Walking a Two-Helix Minibinder Across a Strand Face of YxjI

The target is the YxjI protein from Lapidilactobacillus, or possibly one domain of it. The site in question is mostly a face of β-strands, edged by loops, and it poses a mixed chemical problem. Aromatic and aliphatic side chains offer a greasy surface, but lysines and an arginine sit among them, and so do small polar residues such as threonine and asparagine. A binder has to cover the greasy parts without leaving the positive charges unanswered. The scaffold here is a 66-residue minibinder built from two helices, and it is rich in both acidic and basic side chains. Read every structure and every binding effect below as a prediction computed from models, not as a measurement.

Target sequence: MITYYLLNQNQSGIKSQFVFNKDYEPQFLLTGRFSFGQGTLNLLTITGDYLGRISLTKSNFVQVYQLELDHEPIGQIRKLTGVWHQFAYVSNLNWTVMGTIGSNTYQTTHGLRTIFNAEPTLFRKKLDGLQLTIQNETDILPSLLVAATLNQWSLNNQTKVNFRFNRLTNFVPD

Starting binder sequence: NLSKEDRKDIRELIKDLKQRVRIFRKDLKELEKSDLDPDEKEKSIKSKKNNIKEVEEEIKELKDML

Structure prediction before any mutation:
């Protein structure tokens, strides 16, 4: 079981943030954001070497996010624009994310096996963030990219306005 | 009004959701045959059944938009 922390605040400039390990040491760098129906989150080593990314490749009525490691596509997430469901599916990996963006709490599974859990945290008692608990080392990079996307959805959702036709709006179940 | 591209995207989303239902139903069958603790087994079965119901409801809503 491997722990990482994602912070809600930029620490090193425009839309860049450190990913911290269990000992509060910088382990990875996340750069980028989703804005104006496009964008990319890049996962880098602490020295800036590319490891993977997740890109918003289409943002019409349905948004398509492409997950890549070492420039190879490994999965996609599709969702309705402006709507969070209580679940998301990462195609090809066959990962199911269950949770609520209102509470920013998630569990990702493949079949009956847990891939990662994520929950809100107060990093070092000062900074709001997301704590990830990942079961296997081989899932670290894709788990970080998926969780960073969920965290960005949660932060962006605070500005959403419910429409009178909110049957498509995913209500957080708590 | 949905554009032609929007309808295509919704159909692709429906495909993903149908694949998820297939996976959940397979998981449910494995769970029902397992030797897990009876209380944990019952909770997991109920949770998986609820997940299937929610995904199937979403599929129906998306089809109604087409």
């Amino acid at each position: 079981m491997i722990t990482y922390y994602l912070l809600n605040q930029n620490q090193s400039g425009i839309k860049s943030q450190f990913v911290f390990n269990k000992d509060y040491e910088p382990q990875f760098l996340l750069t980028g954001r989703f804005s104006f129906g496009q964008g990319t989150l890049n996962l880098l080593t602490i020295t800036g070497d590319y490891l993977g990314r997740i890109s918003l490749t289409k943002s019409n009525f349905v948004q398509v996010y492409q997950l890549e490691l070492d420039h190879e596509p490994i999965g996609q997430i599709r969702k309705l624009t402006g709507v969070w469901h209580q679940f998301a599916y990462v195609s090809n990996l066959n990962w199911t994310v269950m949770g609520t963006i209102g509470s920013n709490t998630y569990q990702t599974t493949h079949g009956l096996r847990t891939i990662f859990n994520a929950e809100p945290t107060l990093f070092r008692k000062k900074l709001d963030g997301l704590q990830l608990t990942i079961q296997n080392e081989t899932d670290i990079l894709p788990s970080l990219l998926v969780a960073a996307t969920l965290n960005q959805w949660s932060l962006n959702n605070q500005t959403k306005v419910n429409f009178r036709f909110n049957r498509l709006t995913n209500f957080v179940p708590d | 009004n949905l554009s032609k591209e929007d309808r295509k995207d919704i159909r692709e989303l429906i495909k993903d959701l149908k694949q998820r239902v297939r996976i959940f139903r397979k998981d449910l069958k494995e769970l029902e045959k397992s030797d897990l603790d009876p209380d944990e087994k019952e909770k997991s079965i109920k949770s998986k059944k609820n997940n299937i119901k929610e995904v199937e409801e979403e599929i129906k809503e998306l089809k109604d938009m087409l």

On the target, K58, V62, R78, K79, L80, F87, A88, Y89, N94, T96, V97, M98, Q107 and T109 lie in strands, while N60, F61, H85, G111 and L112 lie in loops. The starting binder has no settled placement on this surface: the modelling does not commit to one way of docking it. It serves as the first running best, and each mutant is compared with whichever design holds that title at the time.

The first mutant carries I23L, a swap in the binder's helix 1. If I23L goes ahead, the running best is predicted to be outperformed as a binder of the target. The new L23 rests against the target's N94. Since the starting design has no reliable docking, there is no earlier contact to compare, and the contacts cannot say why leucine does better. The two side chains are equally greasy and differ only in shape. L23 is carried forward.

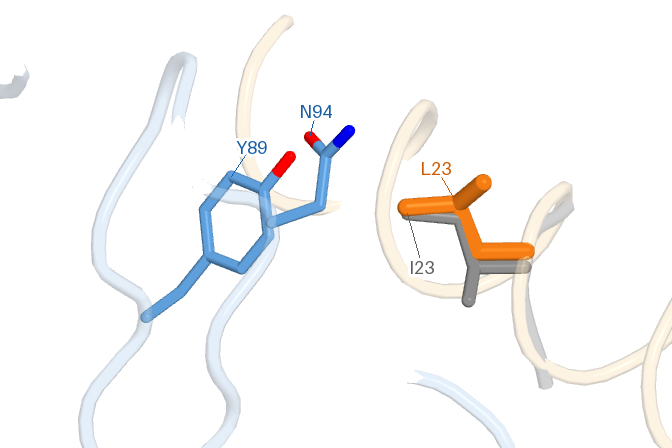
Close-up of I23L near target residues Y89 and N94, with the old side chain in gray, the new one in orange and the target's residues in blue. Here and below, any dashes link polar atoms that lie close in one sampled model; some don't hold up in repeat predictions, and the text doesn't count them.

Next comes D16Q, also in helix 1. With D16Q, the binder likely ranks far below the running best in predicted binding. In the running best, D16 forms a salt bridge with the target's R78 and also lies against Y89. Glutamine is similar in polarity but has no charge, and the mutant no longer docks in a dependable way. A plausible reason is that R78 loses its ionic partner. D16 stays.

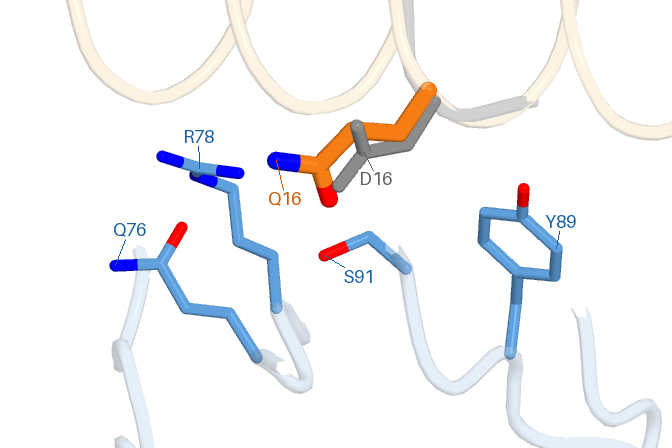
Close-up of D16Q, with the mutant laid onto the earlier design's pose, beside target residues Q76, R78, Y89 and S91.

The next mutant carries F24Y, one residue along from L23. In the F24Y variant, the binder's hold on the target is predicted to be stronger. Both the old phenylalanine and the new tyrosine sit against the target's T96, so the contacts themselves do not separate them. Tyrosine keeps the aromatic ring and adds a hydroxyl, which may suit a neighbor as polar as threonine. Y24 joins L23 in the running best.

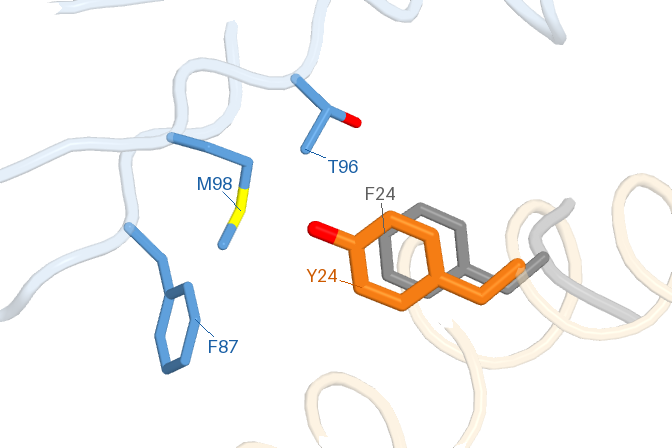
Close-up of F24Y with target residues F87, T96 and M98.

E30I replaces an acid in helix 1 with a greasy, branched side chain. With E30I, the binder may well bind the target just as before, by prediction. E30 makes only glancing contact with the target's L112, whereas I30 settles against it properly. The extra greasy contact brings no visible gain, and the contacts do not explain why. E30 remains in the running best.

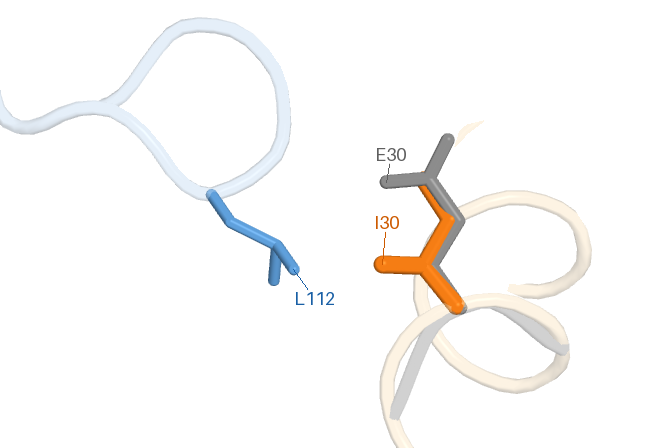
Close-up of E30I, with the old binder laid onto the new pose, at target residue L112.

N51Y moves the work to helix 2. If N51Y goes ahead, the running best is predicted to remain the better binder of the target. N51 touches M98 alone, while Y51 reaches F87, T96 and M98. The mutant therefore gains contacts and still loses ground, a useful warning against judging a swap by its list of neighbors. Perhaps the much larger ring is costly to fit here, though the contacts do not show it. N51 stays.

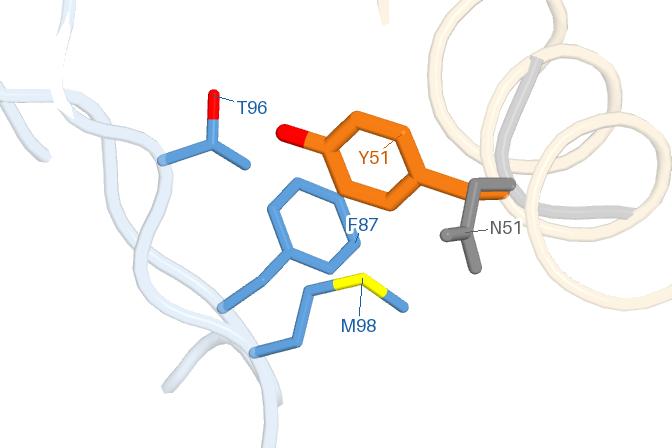
Close-up of N51Y with target residues F87, T96 and M98.

D6N changes an acid near the start of helix 1 into its neutral counterpart. With D6N, the binder likely ranks below the running best in predicted binding. Both D6 and N6 lie against the target's F61, so that contact does not account for the drop. What changes is the charge, and its loss may matter on a surface that carries lysines and an arginine. D6 stays.

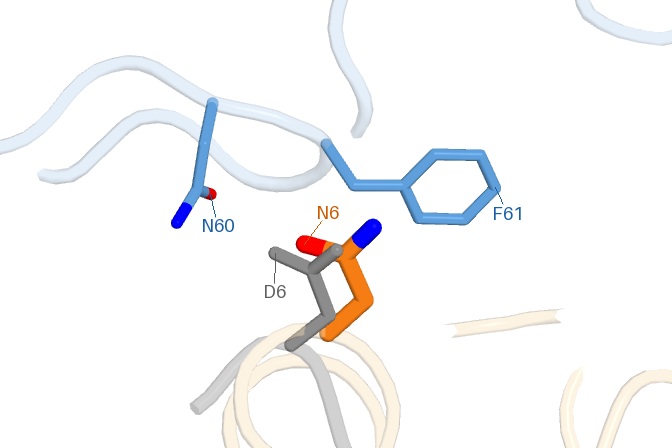
Close-up of D6N with target residues N60 and F61.

Y24R revisits position 24, now occupied by tyrosine. In the Y24R variant, the binder's hold on the target is predicted to be much weaker. Y24 sits firmly against T96; R24 only grazes T96 and M98. Arginine is long enough to reach them, but it has no aromatic ring and brings a positive charge, which is likely a poor match for the methionine and threonine here. Y24 stays.

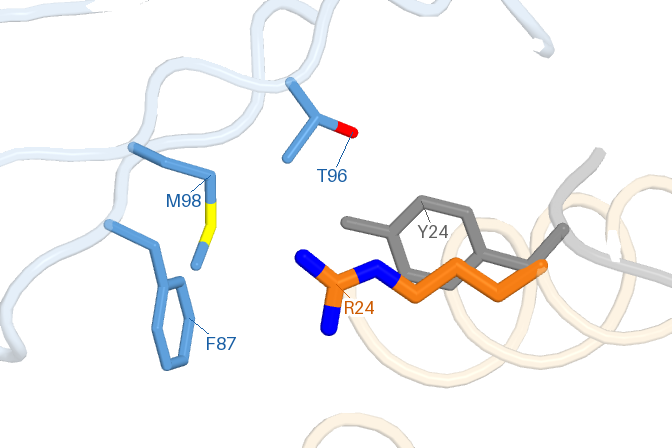
Close-up of Y24R with target residues F87, T96 and M98.

The next mutant combines three swaps, L13F/D16E in helix 1 and L62R in helix 2. With L13F/D16E/L62R, the binder may well bind the target less avidly, by prediction. F13 keeps L13's contacts with R78 and L80, E16 keeps both the salt bridge to R78 and the contact with Y89, and R62 still touches L80. Elsewhere, E12 trades its packing against R78 for a salt bridge, and Y24 gains a hydrogen bond to T96, but E5 loses K58 and D27 loses L112. Those lost contacts may contribute to the decline. With three swaps made together, none can be blamed alone, and all three are dropped.

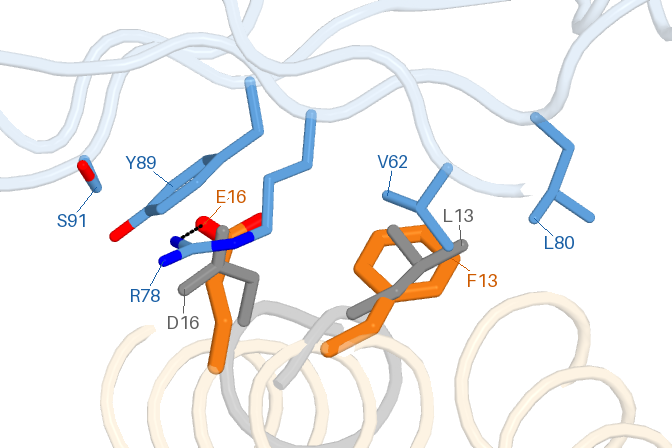
Close-up of L13F and D16E with target residues V62, R78, L80, Y89 and S91.

Another triple follows, L13I/D27W/L31E, all in helix 1. If L13I/D27W/L31E goes ahead, the running best is predicted to remain by far the better binder of the target. Before the change, L13 covers R78 and L80, D27 lies against G111 and L112, and L31 also meets L112. Afterward the mutant has no trustworthy docking, so there are no new contacts to read. One candidate cause is the charge that L31E places beside a greasy leucine, but the swaps are not separated. None is kept.

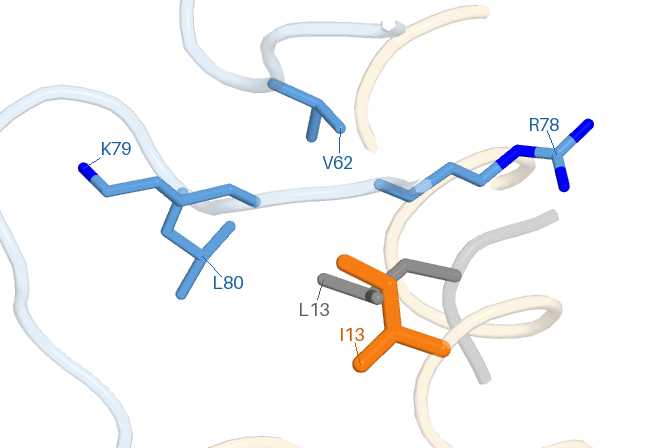
Close-up of L13I with target residues V62, R78, K79 and L80.

D6N returns in company, as D6N/E12Q/L13A. With D6N/E12Q/L13A, the binder likely ranks far below the running best in predicted binding. D6 had been resting on F61, E12 on R78, and L13 on R78 and L80. The mutant gives up two acidic charges and most of a greasy side chain, and its docking is no longer reliable. The combined loss of charge and bulk may be too much, but the share owed to each swap is unknown. All three positions revert.

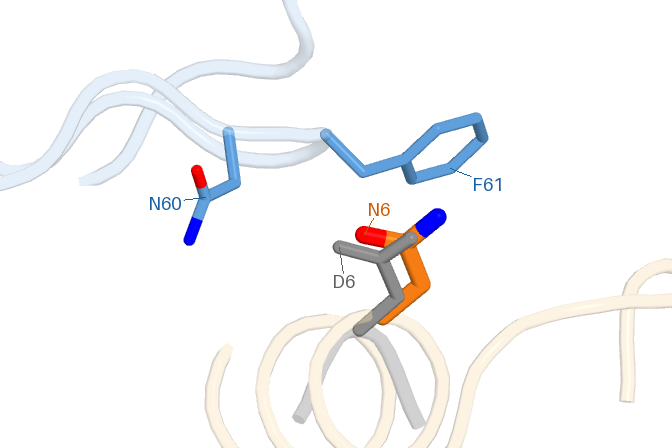
Close-up of D6N, one of the three swaps, with target residues N60 and F61.

E30M tests a flexible, greasy side chain at position 30. In the E30M variant, the binder's hold on the target is predicted to be unchanged. As with isoleucine, the faint touch on L112 becomes a proper contact, and again the prediction does not move. Greasy contact at this spot seems to be tolerated rather than rewarded, for reasons the contacts do not reveal. E30 stays.

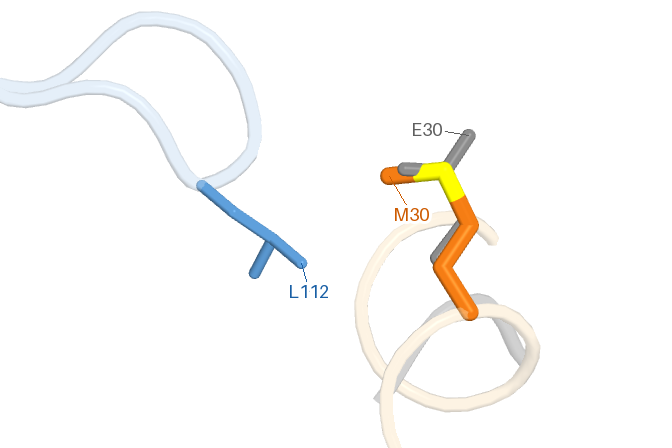
Close-up of E30M at target residue L112.

D16L puts a greasy residue where the helix 1 acid meets R78. With D16L, the binder may well bind the target far less avidly, by prediction. D16's salt bridge to R78 and its contact with Y89 are the features at stake, and the mutant has no dependable docking. Leucine, like glutamine before it, cannot supply a negative charge, which is the likeliest reason for the fall. D16 stays.

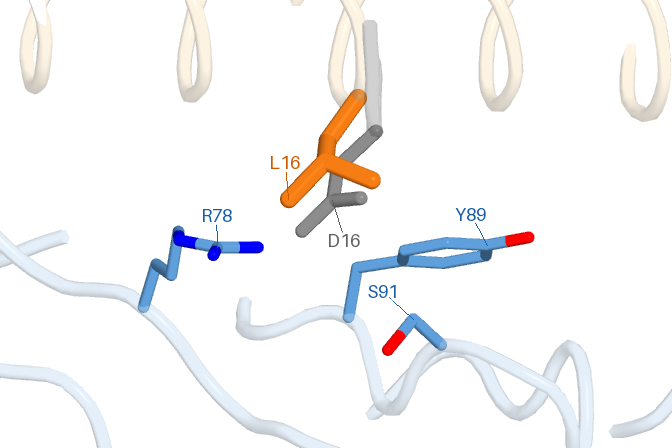
Close-up of D16L with target residues R78, Y89 and S91.

L31F enlarges a greasy side chain toward the end of helix 1. If L31F goes ahead, the running best is predicted to remain by far the better binder of the target. F31 still lies against L112, as L31 does, and L13 even picks up a contact with K79. The contacts therefore do not explain so large a drop. The ring's extra size may be hard to accommodate, but that is only a guess. L31 stays.

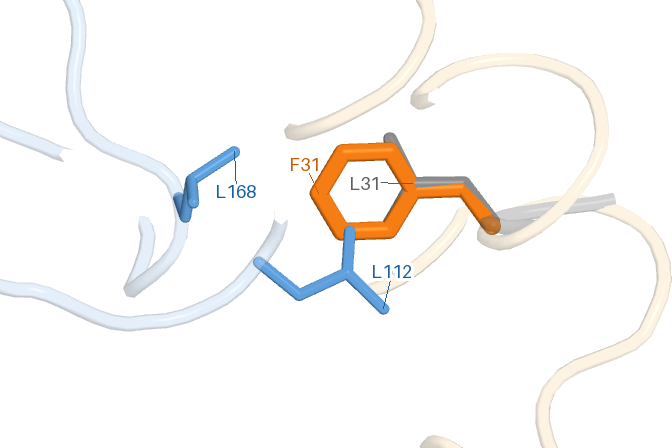
Close-up of L31F, with the old binder laid onto the new pose, near target residues L112 and L168.

The next mutant is L2Y/D27Y/E58Q, spread over the leading loop, helix 1 and helix 2. With L2Y/D27Y/E58Q, the binder likely ranks far below the running best in predicted binding. L2 had covered F61, D27 had met G111 and L112, and E58 had both packed against H85 and hydrogen-bonded to it. The mutant does not dock in a reliable way. Two acidic charges are gone, which may hurt, yet the three swaps cannot be told apart. None is carried forward.

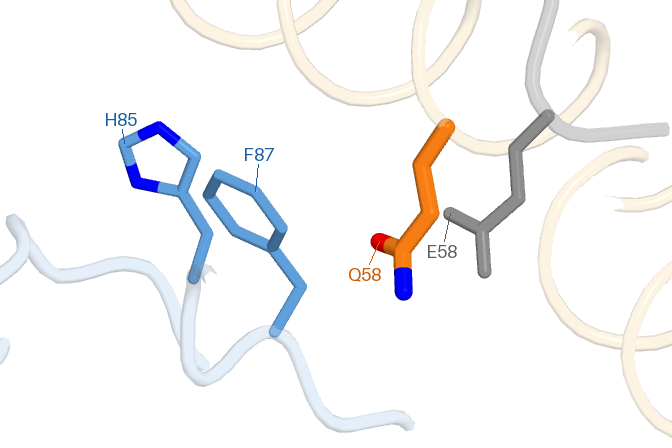
Close-up of E58Q with target residues H85 and F87.

D16I/D27W/E58S again changes three positions. In the D16I/D27W/E58S variant, the binder's hold on the target is predicted to be far weaker. The contacts at risk are D16 with R78 and Y89, D27 with G111 and L112, and E58 with H85. No settled docking remains. Losing the charge opposite R78 is a sensible suspect, given the single swaps at position 16, but the other two changes may add to the damage. All three are dropped.

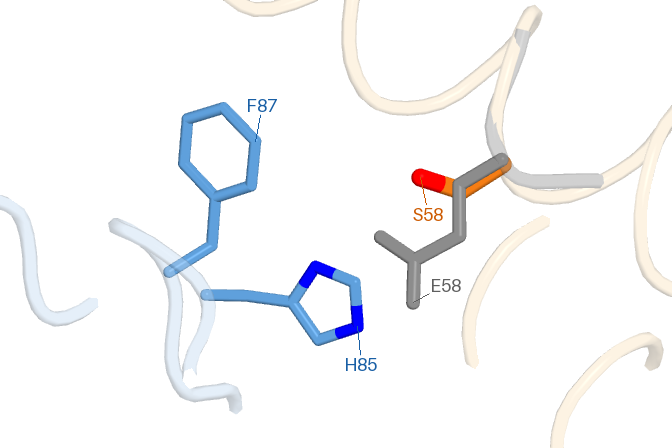
Close-up of E58S, with the mutant laid onto the earlier design's pose, at target residues H85 and F87.

R20M/R25E/S47K makes two changes in helix 1 and one in helix 2. With R20M/R25E/S47K, the binder may well bind the target far more avidly, by prediction. M20 meets the same four residues as R20 did: F87, A88, Y89 and T96. K47 gains a hydrogen bond to Q107, where S47 had no lasting contact, and position 25 has none before or after. Elsewhere, L13 adds V62, L17 adds F87 and Y24 adds M98. An uncharged, greasy M20 probably suits this largely nonpolar pocket better than arginine, but the three swaps arrive together and the credit cannot be divided. M20, E25 and K47 all enter the running best.

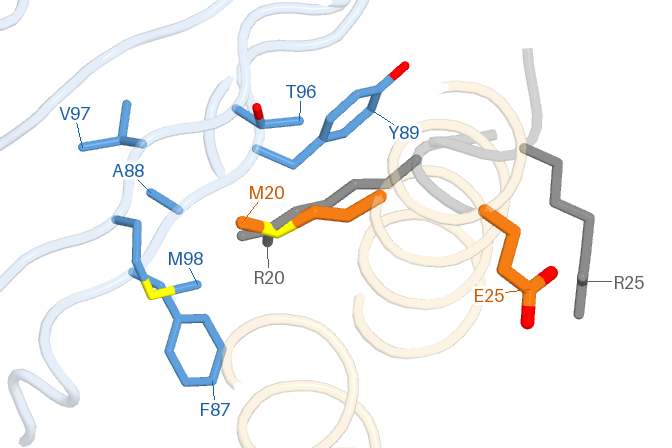
Close-up of R20M and R25E with target residues F87, A88, Y89, T96, V97 and M98.

L31E tests the acid at position 31 by itself. If L31E goes ahead, the running best is predicted to remain the better binder of the target. L31 lies squarely against L112, while E31 hardly makes contact. E61 forms a salt bridge with the target's R167, but this does not make up the difference. A charged side chain is likely a poor partner for leucine. L31 stays.

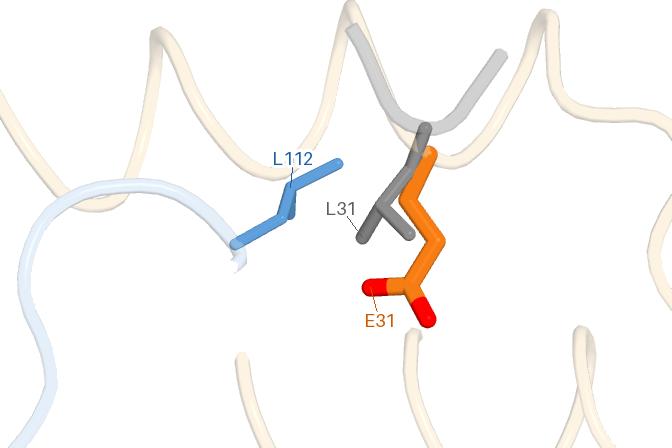
Close-up of L31E at target residue L112.

D27W/L31F/N51L alters two positions in helix 1 and one in helix 2. With D27W/L31F/N51L, the binder likely ranks far below the running best in predicted binding. W27 keeps L112 but gives up G111, F31 loses its hold on L112, and L51 adds F87 to M98. Meanwhile Y24 lets go of M98, and K47 loses its hydrogen bond to Q107. Added bulk may disturb the fit, though no one swap can be singled out. All three revert.

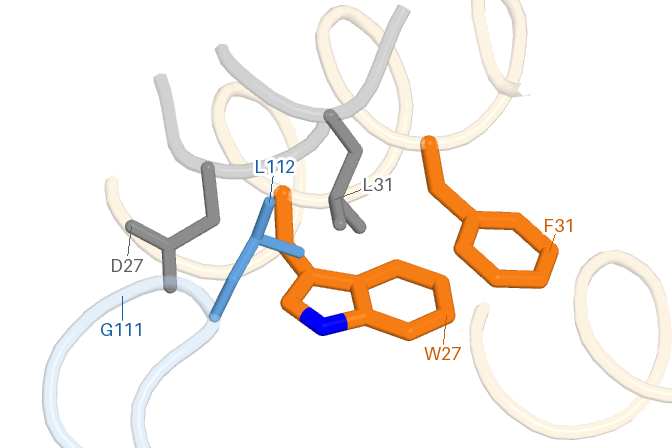
Close-up of D27W and L31F with target residues G111 and L112.

The overall best is therefore the running best that came out of R20M/R25E/S47K. It differs from the starting design by R20M, I23L, F24Y, R25E and S47K, it is predicted to bind far better than that design, and its modelled docking is now a confident one.

Final binder sequence: NLSKEDRKDIRELIKDLKQMVRLYEKDLKELEKSDLDPDEKEKSIKKKKNNIKEVEEEIKELKDML

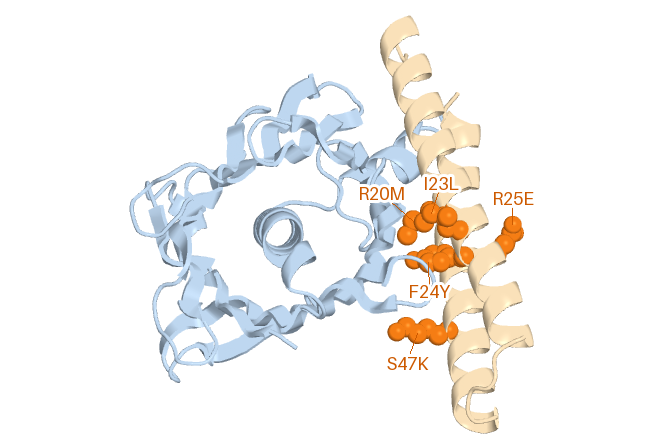
The whole final complex, with the target in pale blue, the binder in pale orange and the side chains that differ from the start shown as orange spheres.

What does this target want from a binder? The predictions favor a helix 1 that alternates between answering charge and covering grease. The clearest request is for an acid opposite R78. At position 16, neutral glutamine and leucine each fail badly on their own, while glutamate preserves the salt bridge, though it was tried only in a weaker triple. E5 and D9 form similar salt bridges with K58 and are worth keeping, although neither was tested. D6 also appears to earn its negative charge, even though its visible contact is with F61.

Over the strand face, the predictions favor greasy or aromatic side chains: L13 over V62, R78, K79 and L80; L17 over F87; M20 over F87, A88, Y89 and T96; and Y24 against T96 and M98. At position 24, tyrosine does better than phenylalanine and far better than arginine. The case for M20 is promising but shared with two other swaps, and K47's hydrogen bond to Q107 carries the same doubt. Replacements for L13 appear only in losing combinations, so its importance is suspected, not isolated.

Near L112, leucine at position 31 is favored over both a charged glutamate and a larger phenylalanine. Position 30 is more forgiving, and filling it with grease gains nothing. On helix 2, N51 is better left small, since tyrosine loses despite touching more of the target. D27 and E58 are sensible to keep, but their replacements were tested only in groups. The things to avoid, then, are removing the acid that faces R78, placing charge against L112, and adding bulk simply because it promises more contacts.